# Tuning a nanobody against a bacterial carrier domain

The target was a carrier domain-containing protein from a Bacteroidota bacterium, possibly just one domain of it.

Target sequence: MDKREIREFVVGLLKEKLLLFDISGDELNDKFDLVKSGLLDSMAFIDLIAETEEKYEIEIDFEKLADSPGFSTMGGLISFIINA

Starting nanobody: QVQLVETGGGLVQTGGSLRLSCKASGRTSRILAYGWFRQAPGKERDFVAKIGVIFGDLTYADSVKGRFTISRDNASNMVYLLMNNLKPEDTAVYYCAALVLVRIGPGRRGLEVYWGQGTQVTVSS

Here is the predicted structure of the unmutated complex.
């Protein structure tokens, strides 16, 4: 799996919220923070993590995730998923 | 799976302070939050404080706001409850808890709570 594939999957999960907030997929760059922006609350972020775990058959370490720089940005999250 | 061990309980005078510690061990990577609860004799177990693992978000019961502080040390898997300005009504067995994300079926996830054995806090007048 590569970064582009993972990004497309995550954007797909966010589609309804992106439409509601009038955010285009192009605006969802690597520095976009999914939580600090208000797009996701903490529970919605955890749900996103859980969906990702099911898709890629991985188990994410929450302690390591929390220590990862920029973990709630698009770029940081995608990088963490690739290296999980 | 997850084991939690509380220490630091004891007898303290009204107005005093006490710090409880909770050591988490076992499979801690799936813990979403840690909490403290307390149970006085003949009463239900009451929520005291909670700290989230991923975002560090804090929640306190109204009865302890401004007096109690929950904190966590990632490196040691330690969770603390600093209790200041203690009152006789704070007398209880205090339990450390861990909220864990678990898989309960294909595509289905749930939450489980793990409990420590508790530590007695007694506040004398």
């Amino acid at each position: 799996m590569d970064k582009r594939e993972i990004r497309e999957f995550v954007v797909g999960l966010l589609k309804e919220k992106l439409l509601l907030f009038d955010i285009s997929g192009d605006e969802l760059n690597d520095k976009f923070d999914l939580v600090k922006s208000g797009l996701l609350d903490s529970m919605a972020f955890i749900d996103l993590i859980a969906e990702t775990e099911e898709k890629y058959e991985i188990e994410i370490d929450f302690e390591k995730l929390a220590d990862s720089p920029g973990f709630s940005t698009m770029g940081g999250l995608i990088s963490f998923i690739i290296n999980a | 799976q997850v084991q939690l061990v509380e220490t630091g309980g004891g007898l303290v005078q009204t107005g005093g302070s006490l710090r409880l510690s909770c050591k988490a061990s076992g499979r801690t990577s799936r813990i979403l939050a840690y909490g403290w609860f307390r149970q006085a004799p003949g009463k239900e177990r009451d929520f005291v404080a909670k700290i989230g693992v991923i975002f560090g978000d804090l929640t306190y019961a109204d009865s302890v706001k401004g007096r109690f502080t929950i904190s966590r040390d990632n490196a040691s898997n330690m969770v603390y409850l600093l209790m200041n300005n203690l009152k006789p009504e704070d007398t209880a067995v205090y339990y450390c808890a861990a909220l864990v994300l678990v898989r309960i079926g294909p595509g289905r996830r749930g939450l489980e709570v793990y409990w420590g054995q508790g530590t007695q806090v007694t506040v004398s007048s």

Numbering runs sequentially along each chain, without an antibody scheme. Every structure and outcome here was computed, and none was measured.

The site combined hydrophobic target residues (V35, F45, I46, F62, F71) with acidic ones (E53, E54, E59, D61, E63, D67). All three of the nanobody's binding loops, CDR1 to CDR3, reached it. Each mutant was compared with the parent sequence, meaning the best design up to that point.

## 1. R30L and L32I

Under R30L and L32I, predicted affinity fell sharply. In the parent's CDR1, R30 formed a salt bridge with target E53, hydrogen-bonded to the I60 backbone and lay against E59 and F62, while L32 touched target I46 and F62. The mutant could not be placed reliably, and the two effects could not be separated.

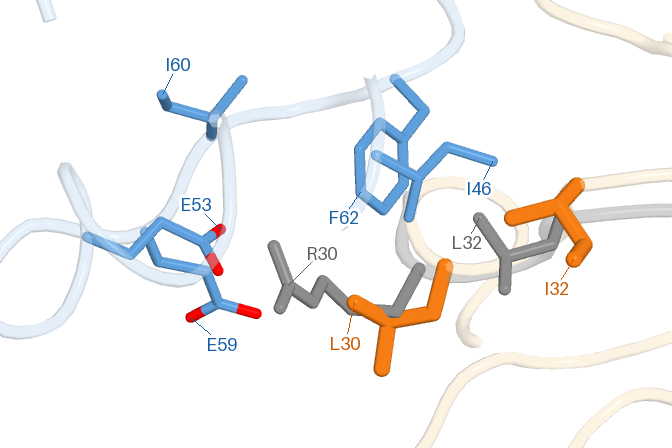
R30L and L32I near target I46, E53 and F62, with old side chains gray, new ones orange and target residues blue. Here and below, any dashes link polar atoms that lie close in one sampled model; a bond that most other predictions lack is treated as absent in the text.

## 2. R30L

Against the parent sequence, the R30L mutant's modelled hold was far looser. This replacement alone left the binding position uncertain. Leucine can supply neither arginine's charge nor its side-chain hydrogen bonds, which probably explains the loss.

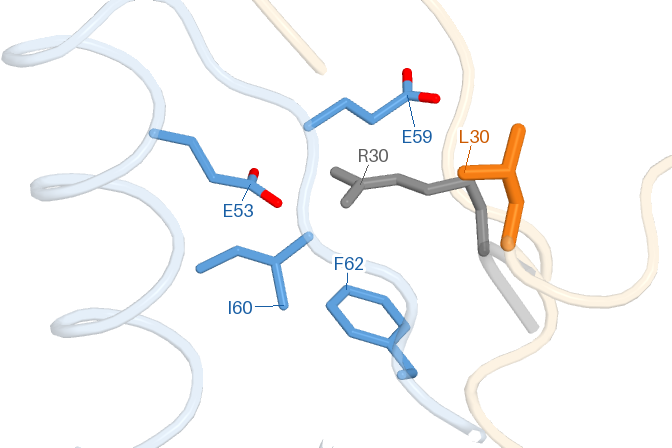
R30L overlaid on the parent's pose, beside target E53, E59, I60 and F62.

## 3. R30P and V53F

In silico, R30P with V53F lowered affinity greatly. No dependable complex emerged. Proline removed arginine's polar group and may have distorted CDR1, while phenylalanine added bulk where CDR2's V53 had met target F62 and E63. Either could have contributed.

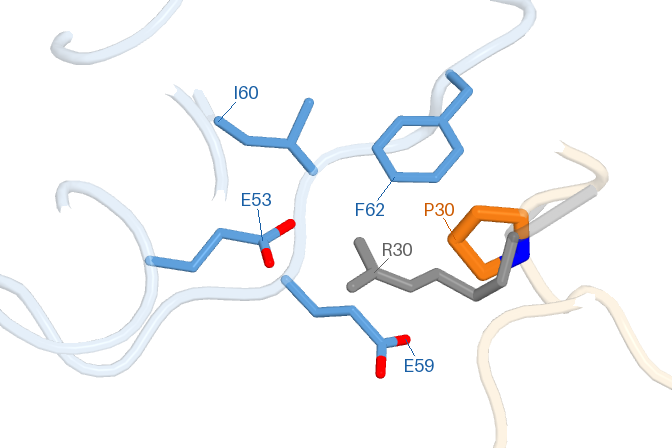
R30P overlaid on the parent's pose, near target E53, E59, I60 and F62.

## 4. L32D and D57R

With L32D and D57R, computed affinity dropped steeply. The mutant had no convincing docked position. Binder D57 had only grazed target S42, so suspicion falls more on L32D, which put a charge where leucine had met the target's hydrophobic I46 and F62.

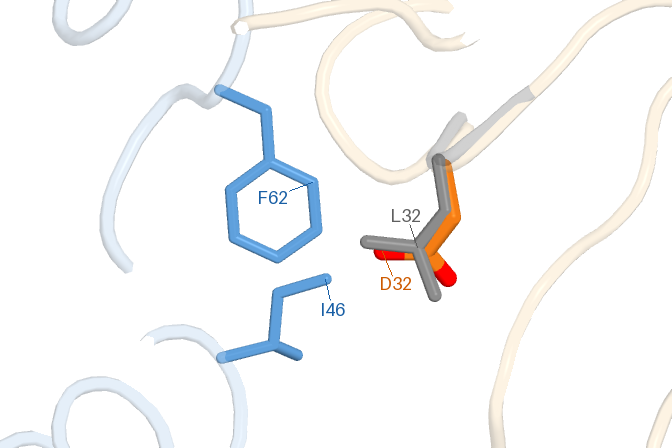
L32D overlaid on the parent's pose, beside target I46 and F62.

## 5. I54D and D57E

The mutant carrying I54D and D57E had a much weaker predicted grip than its parent. Its placement was unresolved. Binder I54 had rested on target F62 and F71, where burying aspartate would probably be costly, though the milder D57E was not tested separately.

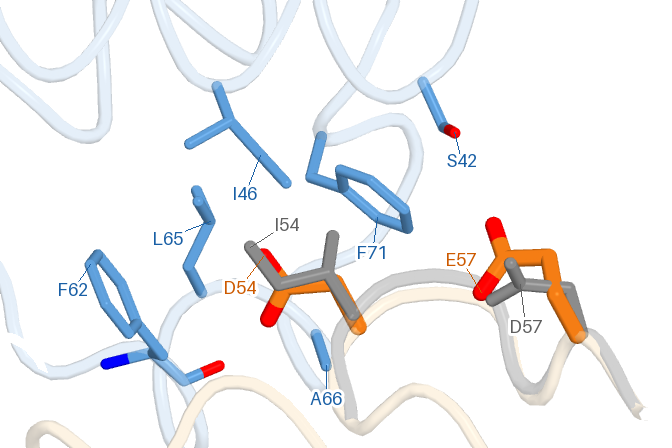
I54D and D57E overlaid on the parent's pose, near target S42, F62 and F71.

## 6. E112R and V113D

E112R with V113D was predicted to raise affinity. Neither CDR3 position made a lasting target contact before or after, so the contacts do not explain the gain. Both replacements entered the parent sequence.

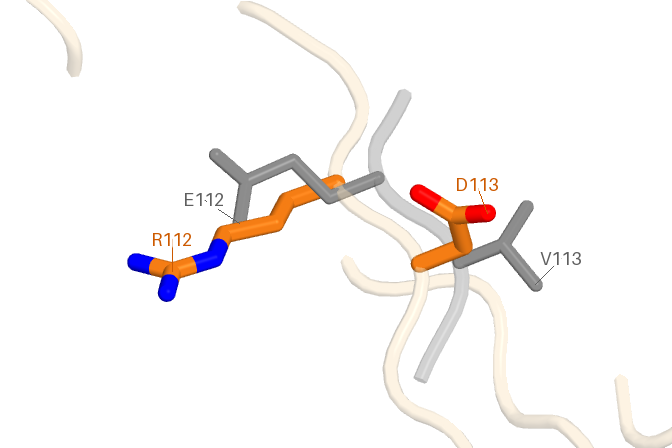
E112R and V113D, with no target residue close enough to draw.

## 7. V53W

Under V53W, modelled affinity moved far downward. Tryptophan touched target F62 and E63, as valine had, and new contacts appeared elsewhere, including a salt bridge from binder R109 to target E53. The contacts offer no clear reason for the loss, although the large ring may have fitted awkwardly.

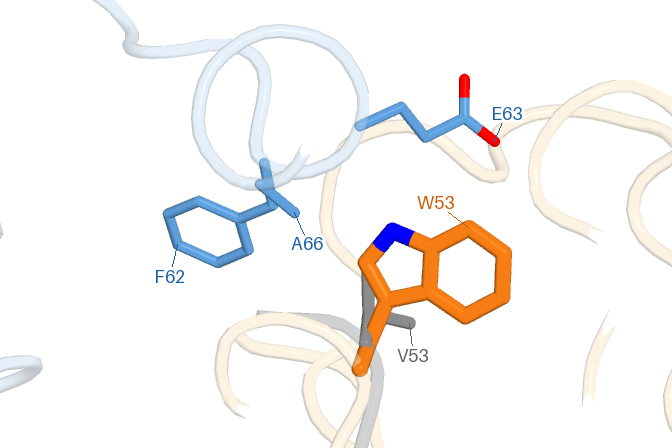
V53W beside target F62, E63 and A66.

## 8. S29Q, R30Y and G107L

With S29Q, R30Y and G107L, the computed hold was far looser than the parent's. No trustworthy arrangement was found. Binder S29 had contacted target D61 and F62, and G107 had brushed target E54. Losing R30 again is a plausible cause, but the other replacements may also have mattered.

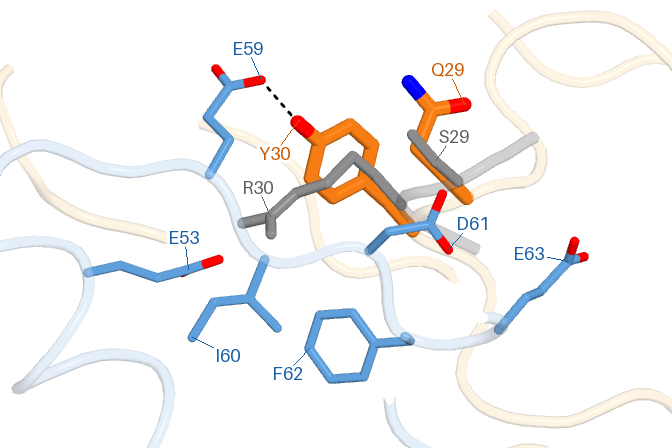
R30Y and S29Q near target E53, E59, D61 and F62.

## 9. D57L

In silico, D57L lowered affinity. Both side chains only skimmed target S42, and a new salt bridge from binder R72 to target E63 did not rescue the mutant. Perhaps leucine found too little surface there to bury itself against.

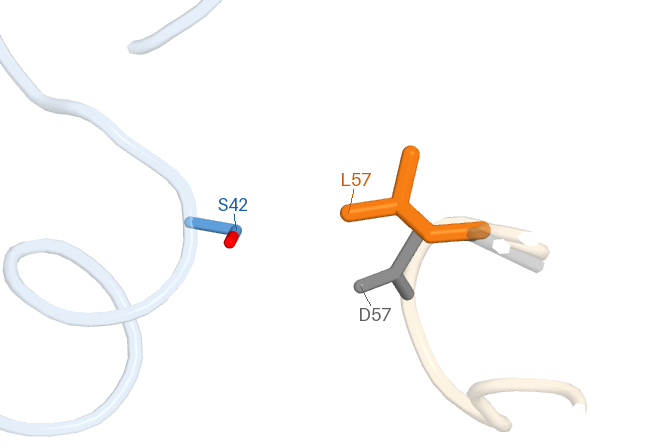
D57L beside target S42.

## 10. I31V

Under I31V, predicted affinity rose. This CDR1 position made only glancing contact with target F62 either way. Elsewhere, binder R72 gained a salt bridge to target E63, and the G107 backbone a hydrogen bond to target E54. The smaller side chain may have helped indirectly, and it was kept.

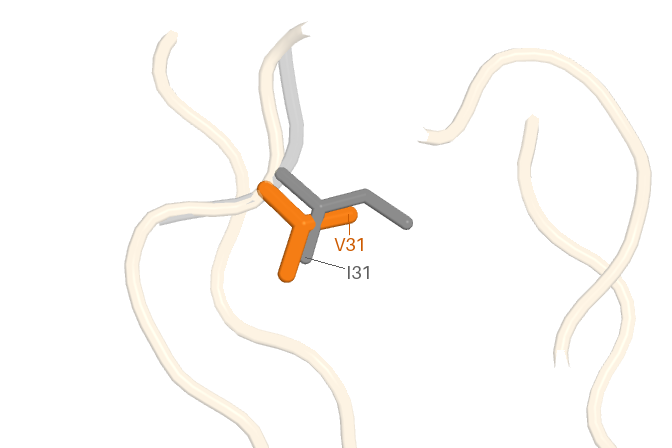
I31V, with no target residue near enough to show.

## 11. R103N and R109Y

Judged against the parent sequence, the mutant with R103N and R109Y had a looser modelled hold. In CDR3, R103 had paired with target E54, and R109 with E53 and E54. N103 made no stable contact, Y109 retained only the contact with target A50, and G107 lost its hydrogen bond. Removing both positive charges probably left these glutamates poorly matched.

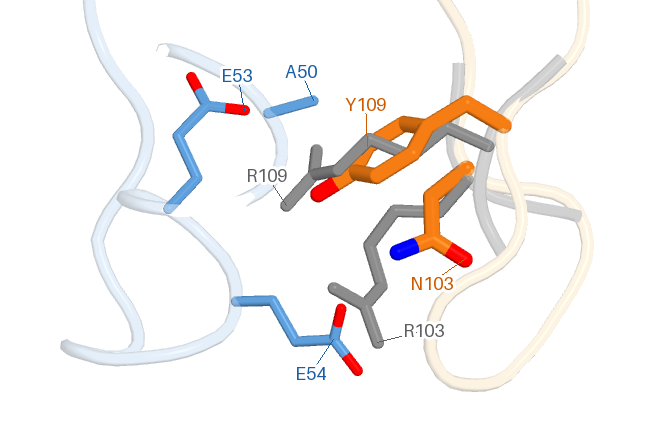
R109Y and R103N near target A50, E53 and E54.

## 12. S29Y

S29Y was computed to lower affinity. Tyrosine preserved the contact with target D61 and the backbone hydrogen bond to F62, and added packing and a hydrogen bond with E59. Binder R30 also gained a salt bridge to target E59, but R109 lost its bridge to target E54. That loss may have outweighed the additions.

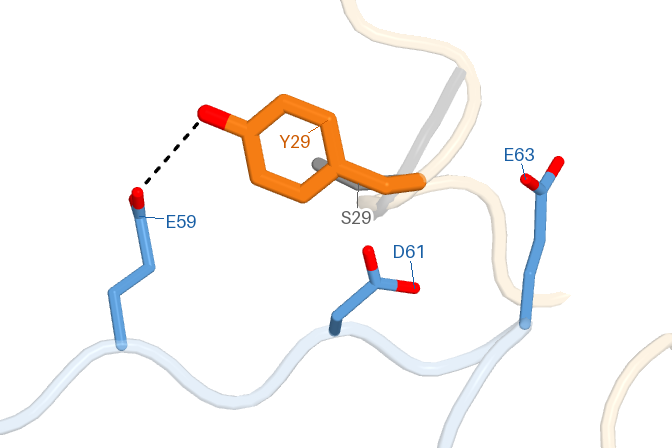
S29Y beside target E59, D61 and E63.

## 13. L99D and R109Y

With L99D and R109Y, predicted affinity moved upward, and both were carried forward. Binder position 99 had no consistent target contact in either form. Y109 stayed against target A50 but gave up the bridges to E53 and E54, so the contacts leave the gain unexplained. Unlike mutant 11, this one retained R103, which may have made R109 dispensable.

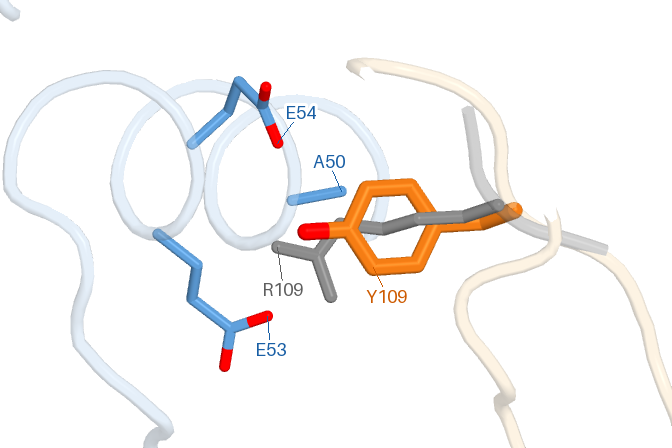
R109Y beside target A50, E53 and E54.

## 14. F55I, L101F and L111T

The mutant combining F55I, L101F and L111T had a firmer computed hold and became the parent sequence. I55 preserved the contacts with target V35, S42, F45 and F71. F101 reached target A50 as well as F62, while position 111 stayed out of the interface.

Elsewhere, binder I54 picked up target F45, and D57 and R103 gained hydrogen bonds to target S42 and the A50 backbone, respectively. Binder R27 lost its bridge to target E59. Closer overall packing is a reasonable explanation, but the replacements were not tested singly here.

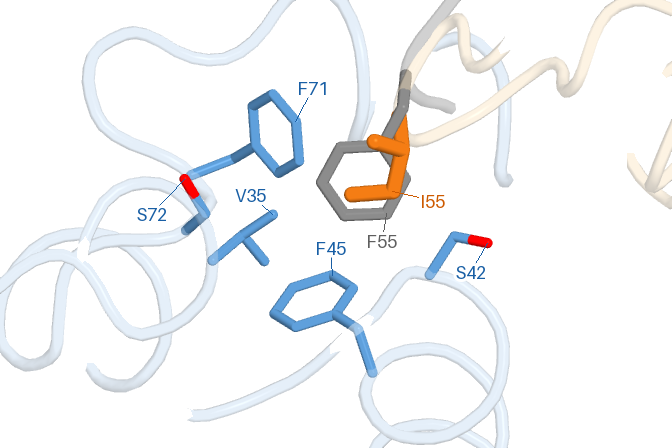
F55I among target V35, S42, F45 and F71.

## 15. Y34D, R103K and Y109K

In silico, Y34D, R103K and Y109K together cut affinity severely. In this parent, Y109 lay along target I46, D47 and A50 and hydrogen-bonded to D47, whereas K109 kept only A50. K103 lost arginine's links to target A50, E53 and E54. D34 lost a marginal contact with target E63, and hydrogen bonds to that glutamate from binder T28, N74 and N77 vanished. Positive charge alone apparently could not replace these interactions.

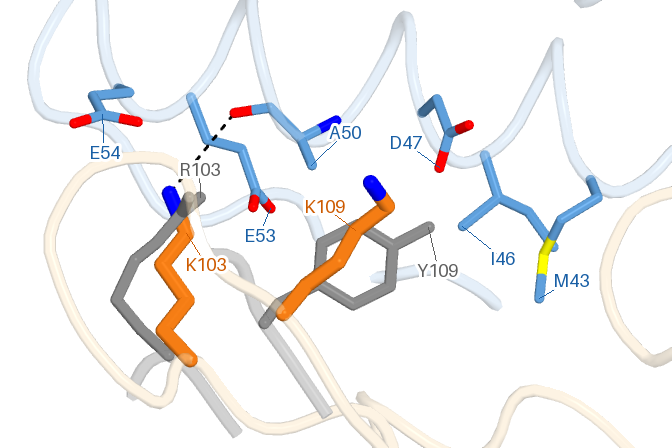
Y109K and R103K near target I46, D47, A50, E53 and E54.

## 16. F101I

Under F101I, modelled affinity plunged. Isoleucine still touched target F62 but no longer reached A50, and binder R103 lost its bonds to target A50, E53 and E54. This single replacement suggests that, in this parent, the ring both filled space and helped position R103.

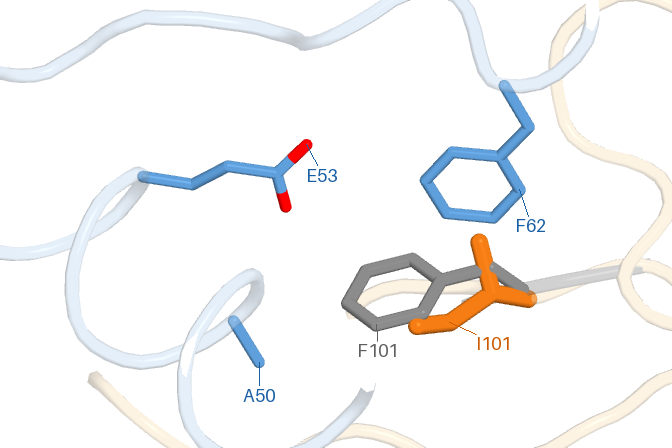
F101I beside target A50, E53 and F62.

## 17. L32Q and I54F

With L32Q and I54F, the predicted hold was much looser than the parent's. Q32 still met target I46 and F62, but brought a polar amide to that hydrophobic surface. F54 added target I46 and A66 to its contacts, while binder V53 lost F62 and I55 lost F45 and F71. The larger ring may have displaced its neighbours, though either replacement could be responsible.

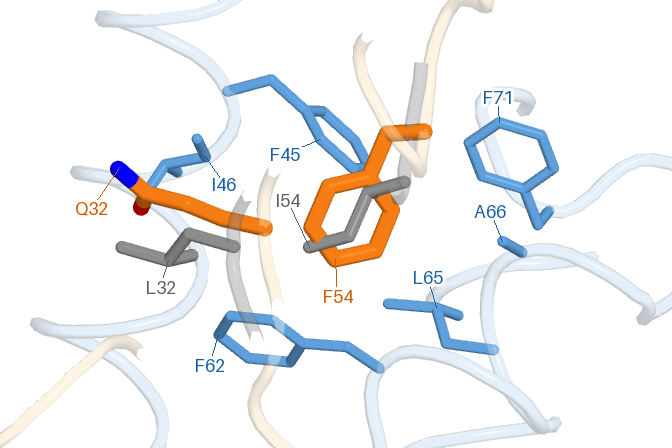
I54F and L32Q among target F45, I46, F62, A66 and F71.

## The final design and what the target favors

The best design was mutant 14, predicted to bind far better than the start. It carried I31V, F55I, L99D, L101F, R109Y, L111T, E112R and V113D.

Final sequence: QVQLVETGGGLVQTGGSLRLSCKASGRTSRVLAYGWFRQAPGKERDFVAKIGVIIGDLTYADSVKGRFTISRDNASNMVYLLMNNLKPEDTAVYYCAADVFVRIGPGRYGTRDYWGQGTQVTVSS

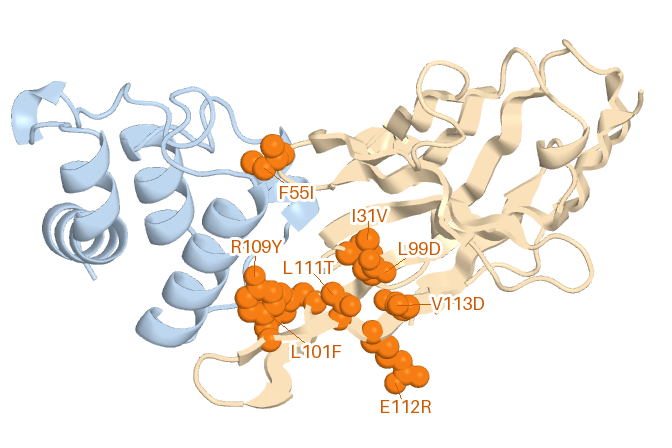
The final complex, with the target pale blue, the binder pale orange and side chains that differ from the start as orange spheres.

The predictions favor well-fitted hydrophobic side chains over the target's F45, I46, F62 and F71: binder L32, V53, I54 and I55, with aromatic F101 spanning target A50 and F62. For the target's acidic E53 and E54, they favor arginine at binder positions 30 and 103, with the clearest evidence for R30. Binder S29, D57 and Y109 added hydrogen bonds to target F62, S42 and D47, respectively, and framework residues engaged target E63.

The predictions argue against replacing R30, shrinking F101, enlarging S29 or V53, or putting leucine at 57. Less directly, because these came in combinations, they discourage polar side chains at 32 and 54, extra bulk at 54, and lysines at 103 and 109. Extra contacts alone did not guarantee stronger predicted binding, and some gains came from positions with little or no target contact.